# Designing a minibinder against a barstar family protein

The target is a barstar family protein from Actinomycetota.

Target sequence: MSAGTPPGAPRPPDLTAPAPRGWESVHFAERAPDAEALGAAGVRVAALDAAAIGSKQELMAALSEALEFPDYFGGNWDALDECLRDLGSWHEQRGHAVVIEHGEELWRREPELAGMLVRSWIDAGAAWAEKGVPFHLVFVR

The binder has 67 residues and three helices.

Starting binder: MRKLSEEEKEEIKKEIIEIIKALDKYKNDEEKREKLKDKLAKELAKAYKEDPKAFLEIMIEVEEELR

Predicted structure:
Amino acid sequence: MSAGTPPGAPRPPDLTAPAPRGWESVHFAERAPDAEALGAAGVRVAALDAAAIGSKQELMAALSEALEFPDYFGGNWDALDECLRDLGSWHEQRGHAVVIEHGEELWRREPELAGMLVRSWIDAGAAWAEKGVPFHLVFVR
Amino acid sequence: MRKLSEEEKEEIKKEIIEIIKALDKYKNDEEKREKLKDKLAKELAKAYKEDPKAFLEIMIEVEEELR
Repeated sequence: MSAGTPPGAPRPPDLTAPAPRGWESVHFAERAPDAEALGAAGVRVAALDAAAIGSKQELMAALSEALEFPDYFGGNWDALDECLRDLGSWHEQRGHAVVIEHGEELWRREPELAGMLVRSWIDAGAAWAEKGVPFHLVFVR
Repeated sequence: MRKLSEEEKEEIKKEIIEIIKALDKYKNDEEKREKLKDKLAKELAKAYKEDPKAFLEIMIEVEEELR
């Protein structure tokens, strides 16, 4: 039982469980999740630092590196939508999580970019939910 | 920068929830889904810009209502 959660605080997400409808795949957290524990549960964690991201191009490059997108990745939203739905190089993992460190920096500097990332993640998350595969994006403060 | 009233926060929350439910409802309609994805991105950015502190509160409530 989660007796340690204070009243009024968000419940910590269970990143080892599938997100049933896609929206549950995007989280806002005070602290980074325990990447070692997630890895032990079969969830690959990739971290990127939003403090270094100030443009669409930089976001796409960071995601490509973190998720090991193929060399032909075009760096645009349509390409991202396709790659998020088909993580072929990650096919052997039980689950996926991307952790965006200093996430408020992205929202503060580029709120439209952050919003577009969330929309793409939720859409891809619906596809992963159908497969019963954990697929999560975490904005860490 | 102005702070959102409780009524304004509720309206934003309801709009976000409606968009997310519509994404699920029309998941097999690519044209509607693309328009709804664009609408969601704009609504999230707008909510953050209007009241960054309230944005986190709104998103927590959205998640709780969608459970």

The site spans the target's helical surface from E104 to D123, along with W23, strand residues such as F28, and nearby loops. All structures and binding effects here are computed, and none has been tested experimentally. Every swap is in the binder, and each mutant is built on and compared with the reference, the best design so far.

## 1. K37Q and A45S

On helix 2, K37 forms a salt bridge with target D123 near the like-charged R119, while A45 touches target P111 and E112. What follows from K37Q with A45S?

Predicted affinity decreases. Q37 trades the salt bridge for a hydrogen bond, and S45 keeps alanine's partners. Either swap could be responsible.

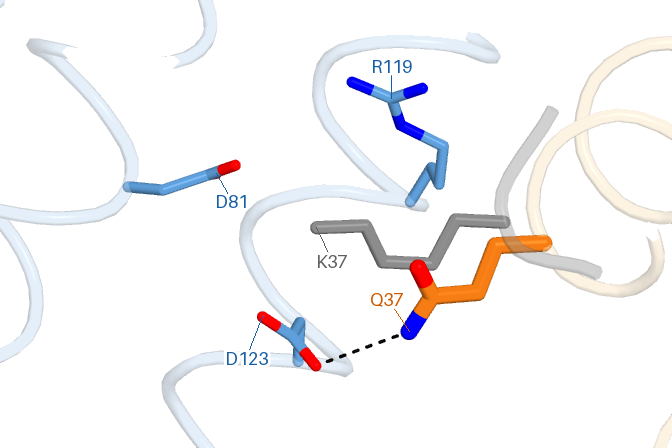
K37Q beside target D81, R119 and D123, with the old side chain gray, the new one orange and target residues blue. Each close-up shows one of several predicted models, with close polar atoms joined by dashes; only those that persist from model to model count as bonds in the text.

## 2. L44V and A45W

L44 rests against target W107 and V118, and A45 against P111 and E112. How does L44V with A45W fare?

This mutant is a far poorer predicted binder, and no reliable bound arrangement emerges. Valine may leave a gap, or tryptophan may need more room than there is.

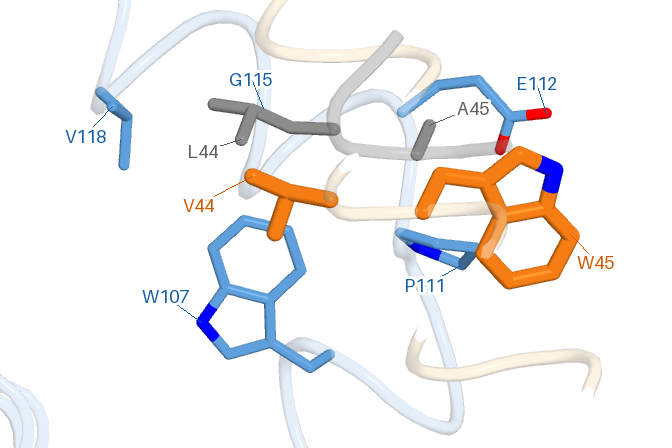
L44V and A45W near target W107, P111, E112, G115 and V118.

## 3. R2K and K37L

R2, in a loop, has no stable target partner, while K37 pairs with target D123 beside R119. What do R2K and K37L do?

Predicted affinity increases, and this mutant becomes the reference. K2 remains uninvolved. L37 lies against R119 and D123, plausibly covering their nonpolar portions without bringing positive charge near the arginine.

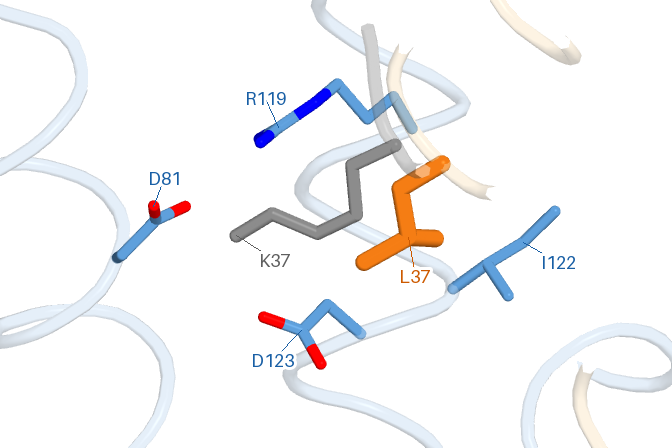
K37L with target D81, R119, I122 and D123.

## 4. D24E and A41E

D24, on helix 1, grazes target R21, and A41, on helix 2, sits against target G115, M116 and R119. What happens with D24E and A41E?

The pair is expected to hurt greatly, even though E24 reaches R21 and E41 forms a salt bridge with R119. Confining a larger, charged group against G115 may cost more than the bridge returns, but A41E is not tested alone.

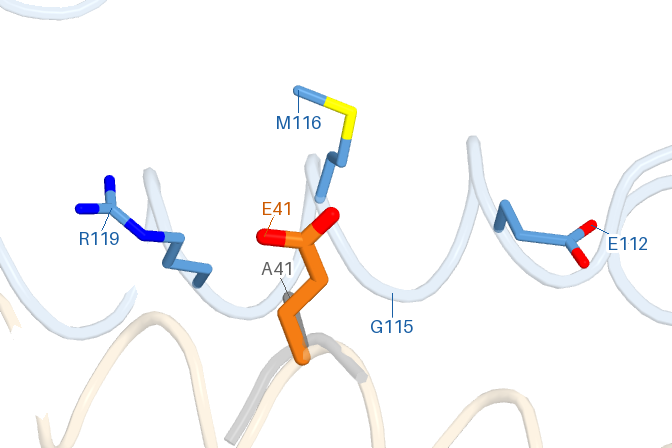
A41E beside target E112, G115, M116 and R119.

## 5. L37H

L37 lies against target R119 and D123. How does L37H compare?

Predicted affinity falls sharply. Histidine touches the same residues, so contacts alone do not explain the drop. Its rigid, polar ring may fit less well.

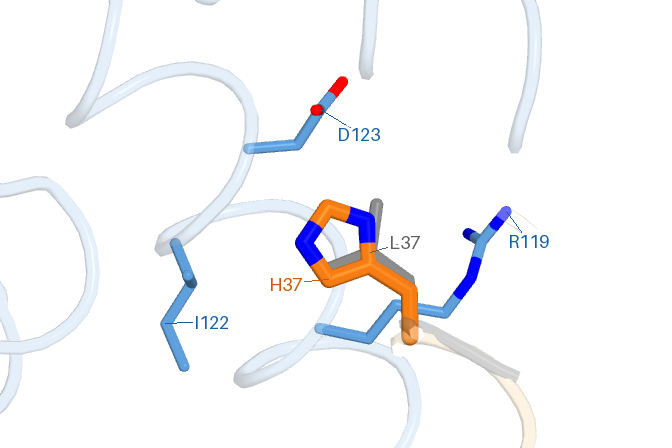
L37H near target R119, I122 and D123.

## 6. L37K

L37K replaces the leucine touching target R119 and D123, with K2 retained. What is the effect?

It is expected to hurt. The salt bridge to D123 returns, along with the like charge near R119. This reversal supports leucine as the source of mutant 3's gain.

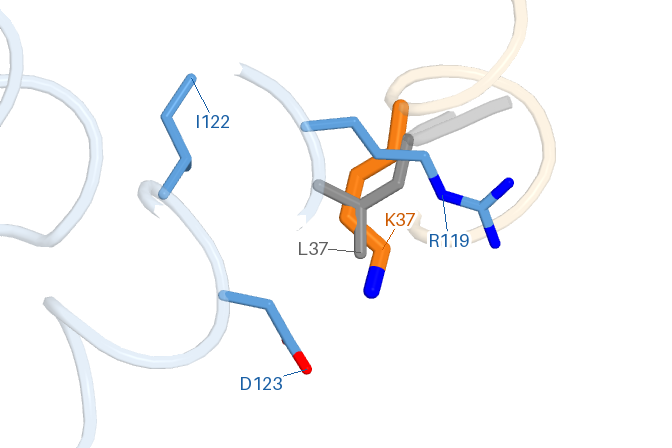
L37K beside target R119, I122 and D123.

## 7. K53E

K53, on helix 3, makes no lasting target contact. What does K53E do?

Predicted affinity is essentially unchanged, and the reference stays. E53 also finds no partner, which probably explains the indifference to charge.

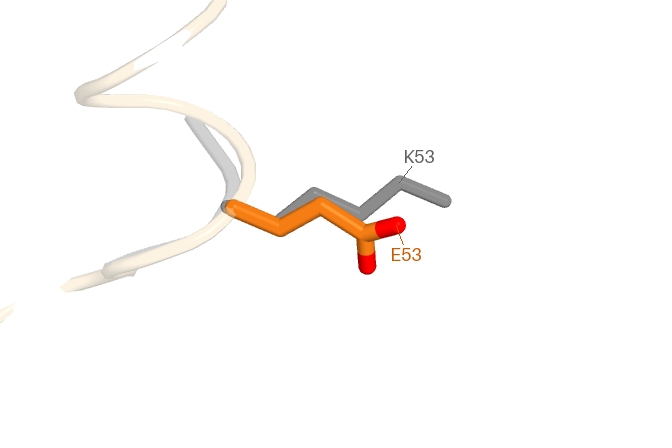
K53E, with no target residue near enough to draw.

## 8. I20V and L37K

I20, on helix 1, touches target W23, and L37 touches target R119 and D123. How does I20V with L37K perform?

The mutant is a poorer predicted binder. V20 still reaches W23, and K37 bridges to D123. Since L37K alone is unfavorable, valine's contribution is unclear.

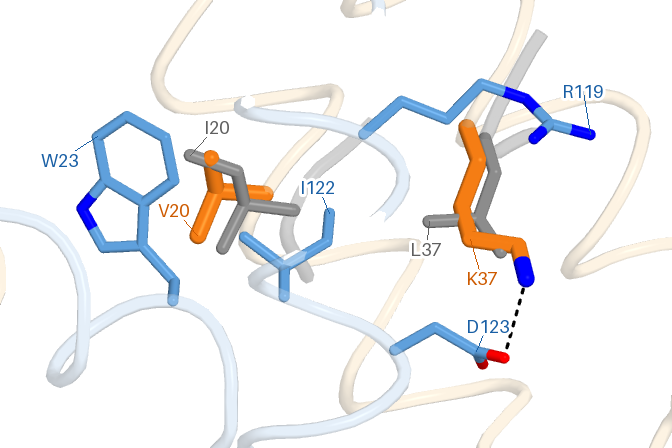
I20V and L37K with target W23, R119, I122 and D123.

## 9. L37I and L66Y

L37 contacts target R119 and D123, while L66, on helix 3, only brushes target R21 and W23. What comes of L37I with L66Y?

Predicted affinity decreases steeply. Y66 meets W23, and I37 exchanges D123 for I122. Binder D38 loses its salt bridge to target R119, and A41 and A45 each lose a contact. Helix 2 may sit differently, through either swap.

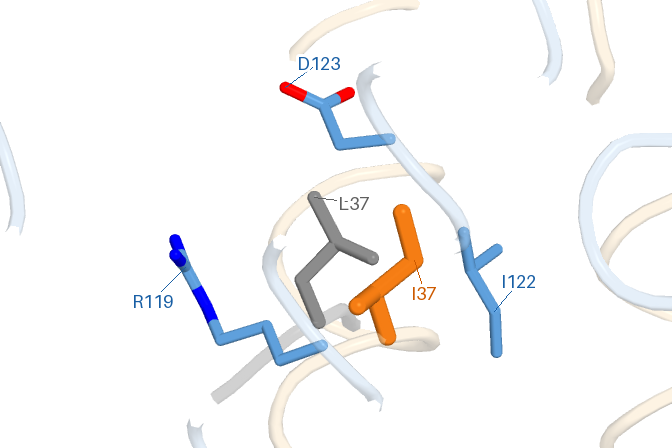
L37I near target R119, I122 and D123.

## 10. A41M and A45L

A41 faces target G115, M116 and R119, and A45 faces P111 and E112. What do A41M and A45L bring?

A much poorer predicted binder results. M41 touches V118 instead of M116, L45 keeps alanine's partners, and binder K49 loses target P111. Extra bulk at one or both positions may hinder close seating of the helix.

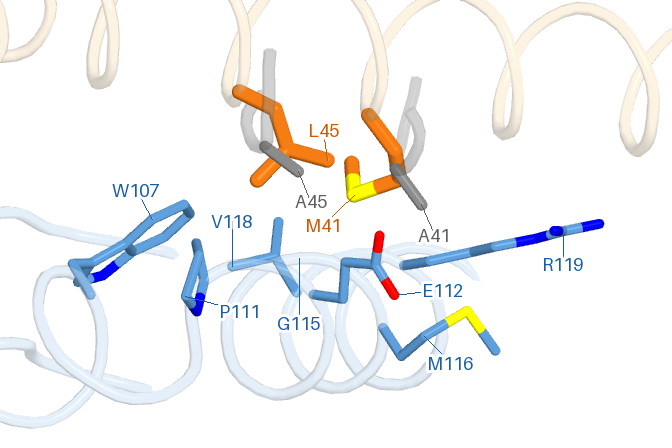
A41M and A45L against target W107, P111, E112, G115, M116, V118 and R119.

## 11. E63K

E63, on helix 3, has no consistent target partner. How does E63K fare?

It is expected to help and is carried forward into the new reference. K63 lies against target W23 and hydrogen-bonds to H27 and the V26 backbone. Lysine's long carbon chain likely suits the ring, while its amine can donate to backbone oxygen, as glutamate cannot.

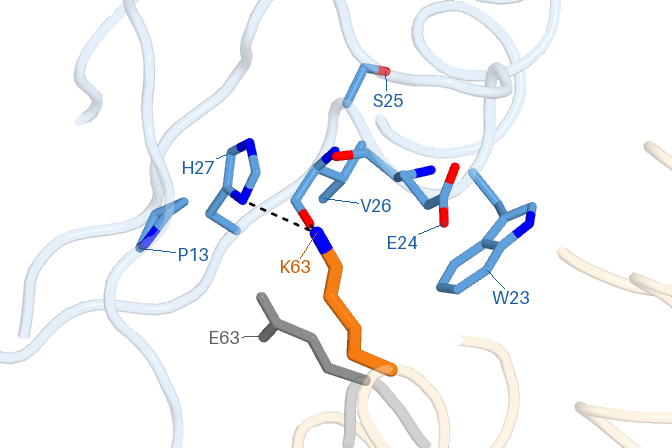
E63K near target W23, E24, V26 and H27.

## 12. L37M

L37 still rests on target R119 and D123. What happens with L37M?

Predicted affinity decreases, although methionine keeps both contacts. Hydrophobicity alone seems insufficient, and leucine's particular shape may matter.

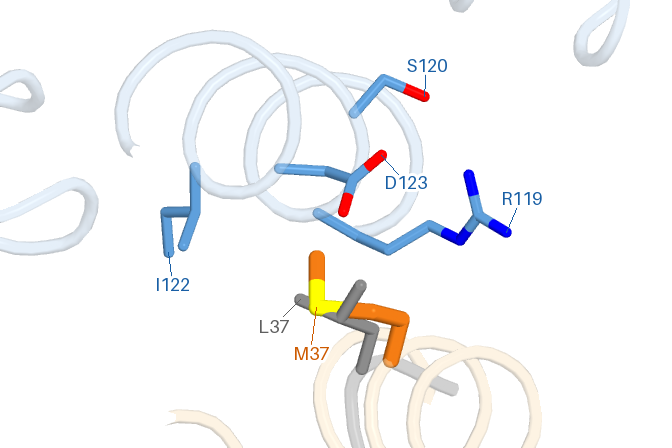
L37M with target R119, S120, I122 and D123.

## 13. Y48K and K63S

Y48, on helix 2, contacts target W107 and R108, while K63 engages target W23, V26 and H27. What follows from Y48K with K63S?

The combination is expected to hurt. K48 keeps tyrosine's partners and adds P111, but S63 makes no stable contact. Losing K63's bonds, the ring at 48, or both could account for this.

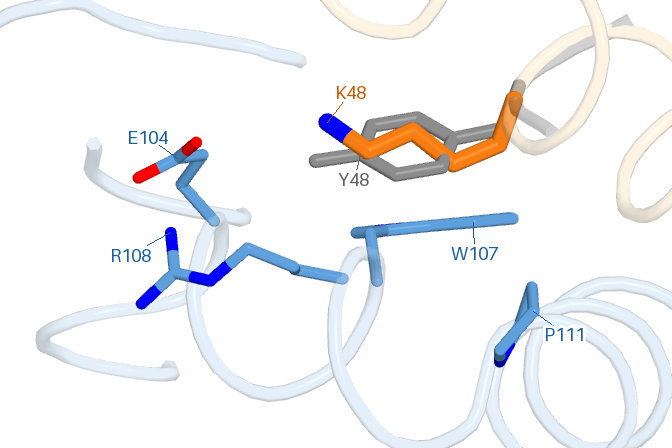
Y48K beside target E104, W107, R108 and P111.

## 14. K49F

K49, on helix 2, touches target P111 and forms a salt bridge with E112. How does K49F compare?

Predicted affinity drops heavily. F49 holds neither contact, suggesting that this spot needs a flexible, positive side chain to complement E112.

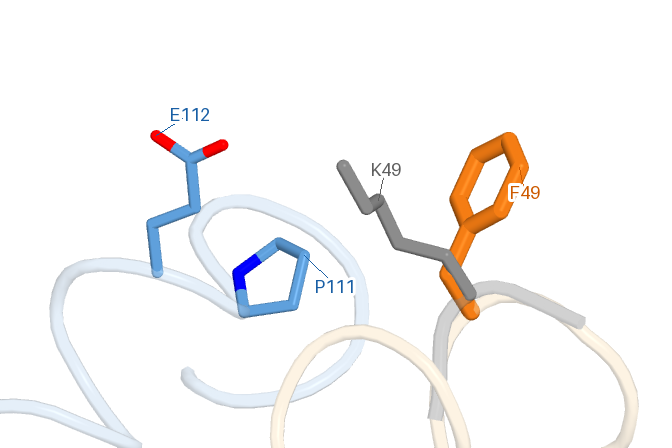
K49F near target P111 and E112.

## 15. I20W and L66I

I20 and L66 both touch target W23, and L66's backbone hydrogen-bonds to target R21. What do I20W and L66I do?

They give a poorer predicted binder. W20 spreads across R21, G22, W23 and I122, while I66 keeps W23 but lacks the hydrogen bond. The broader contact brings no net gain, and the swaps' effects cannot be separated.

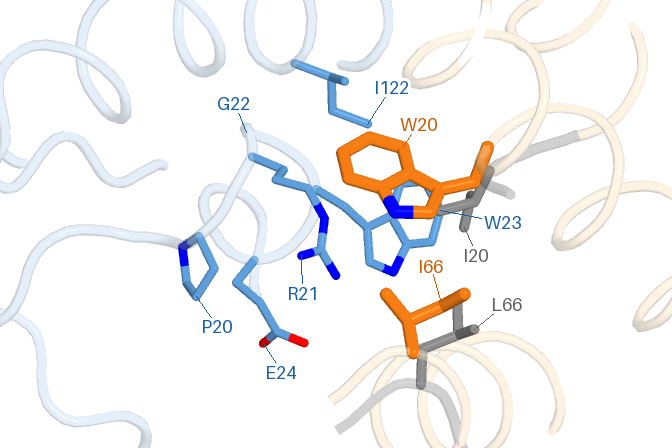
I20W and L66I around target R21, G22, W23 and I122.

## 16. L37K and A45E

L37 lies on target R119 and D123, and A45 on P111 and E112. How does L37K with A45E perform?

Predicted affinity decreases. K37 bridges to both D81 and D123 but again sits near R119. E45 brings negative charge beside E112, which loses its bridge to binder K49. That looks unfavorable, though L37K alone could explain the result.

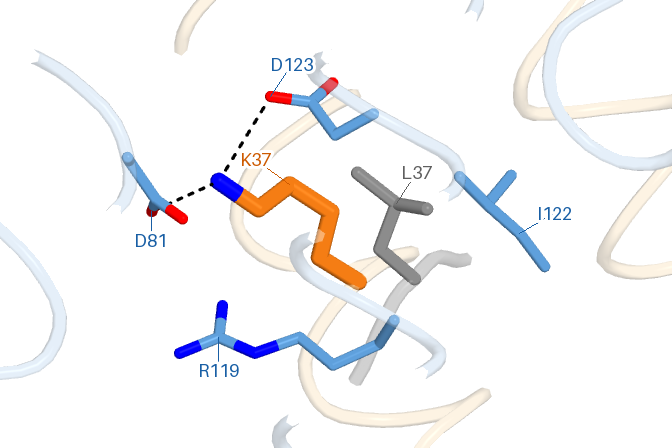
L37K with target D81, R119, I122 and D123.

## 17. D24G and Y48F

D24 now forms a salt bridge with target R21, and Y48 contacts target W107 and R108. What comes of D24G with Y48F?

Predicted affinity holds about level, so the reference stays. G24 loses the bridge, while F48 keeps both partners. Unless the effects cancel, neither the bridge nor tyrosine's hydroxyl contributes much.

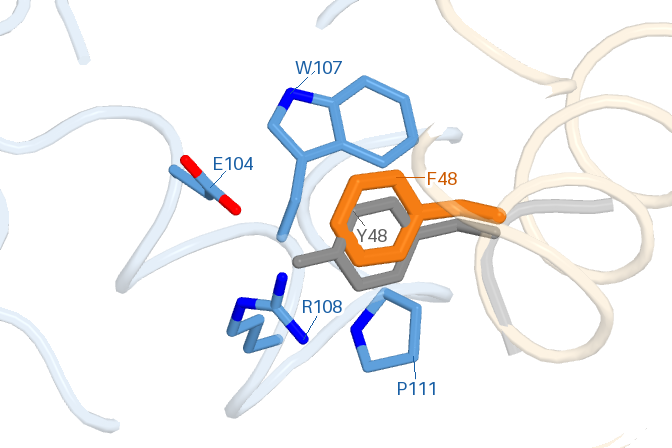
Y48F beside target E104, W107, R108 and P111.

## 18. K35E

K35, on helix 2, has no regular contact with the target. What is the effect of K35E?

The mutant is a comparable predicted binder and is not retained. E35 likewise stays out of the interface, so its charge probably matters little.

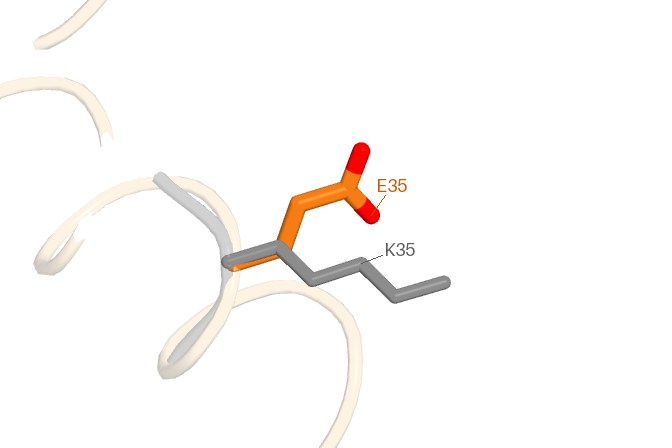
K35E, with no target residue close enough to show.

## 19. I12V and L56F

I12, on helix 1, has no stable target partner, and L56, on helix 3, touches target F28. How does I12V with L56F fare?

Predicted affinity increases, and both swaps are kept. V12 remains uninvolved, while F56 contacts target F28, E104, W107, F139 and R141. A ring filling this aromatic-rich pocket is the likely cause, though L56F is not tested alone.

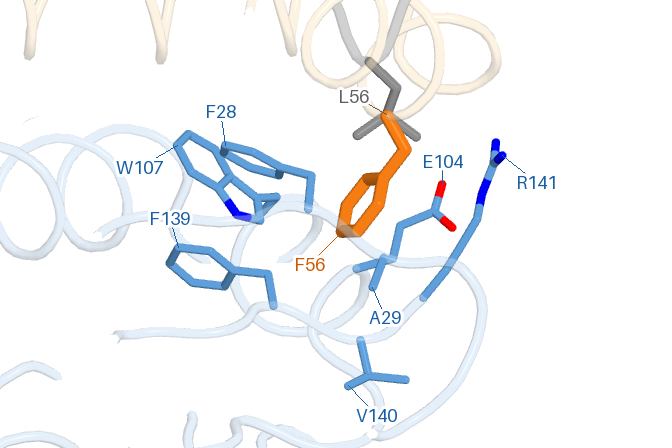
L56F among target F28, E104, W107, F139 and R141.

## What the predictions favor

Mutant 19 is the best design overall and a far better predicted binder than the start, with a confidently modeled interface. It carries R2K, I12V, K37L, L56F and E63K.

Final binder: MKKLSEEEKEEVKKEIIEIIKALDKYKNDEEKREKLLDKLAKELAKAYKEDPKAFFEIMIEVKEELR

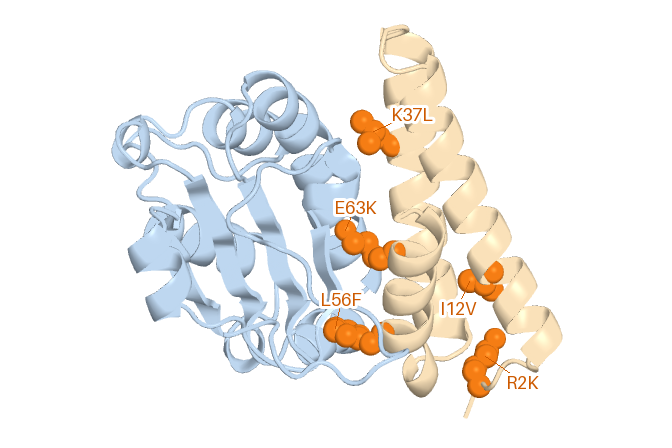
The final complex, with the target pale blue, the binder pale orange and side chains that differ from the start as orange spheres.

On binder helix 2, the predictions favor leucine at 37 against target R119, I122 and D123, and lysine at 49 opposite target E112. Combined swaps suggest keeping alanine at 41 and 45, leucine at 44, and an aromatic ring at 48 against target W107 and R108.

On helix 3, they favor lysine at 63, beside target W23 and the V26 backbone, and probably phenylalanine at 56, among target F28, W107 and F139. Binder I20 and L66 add nonpolar cover for target W23, while charge at 35 and 53 appears to matter little.

The modeled results argue against bulky or acidic side chains at 41 and 45, removing the charge at 49, and giving up a close nonpolar fit for an extra salt bridge.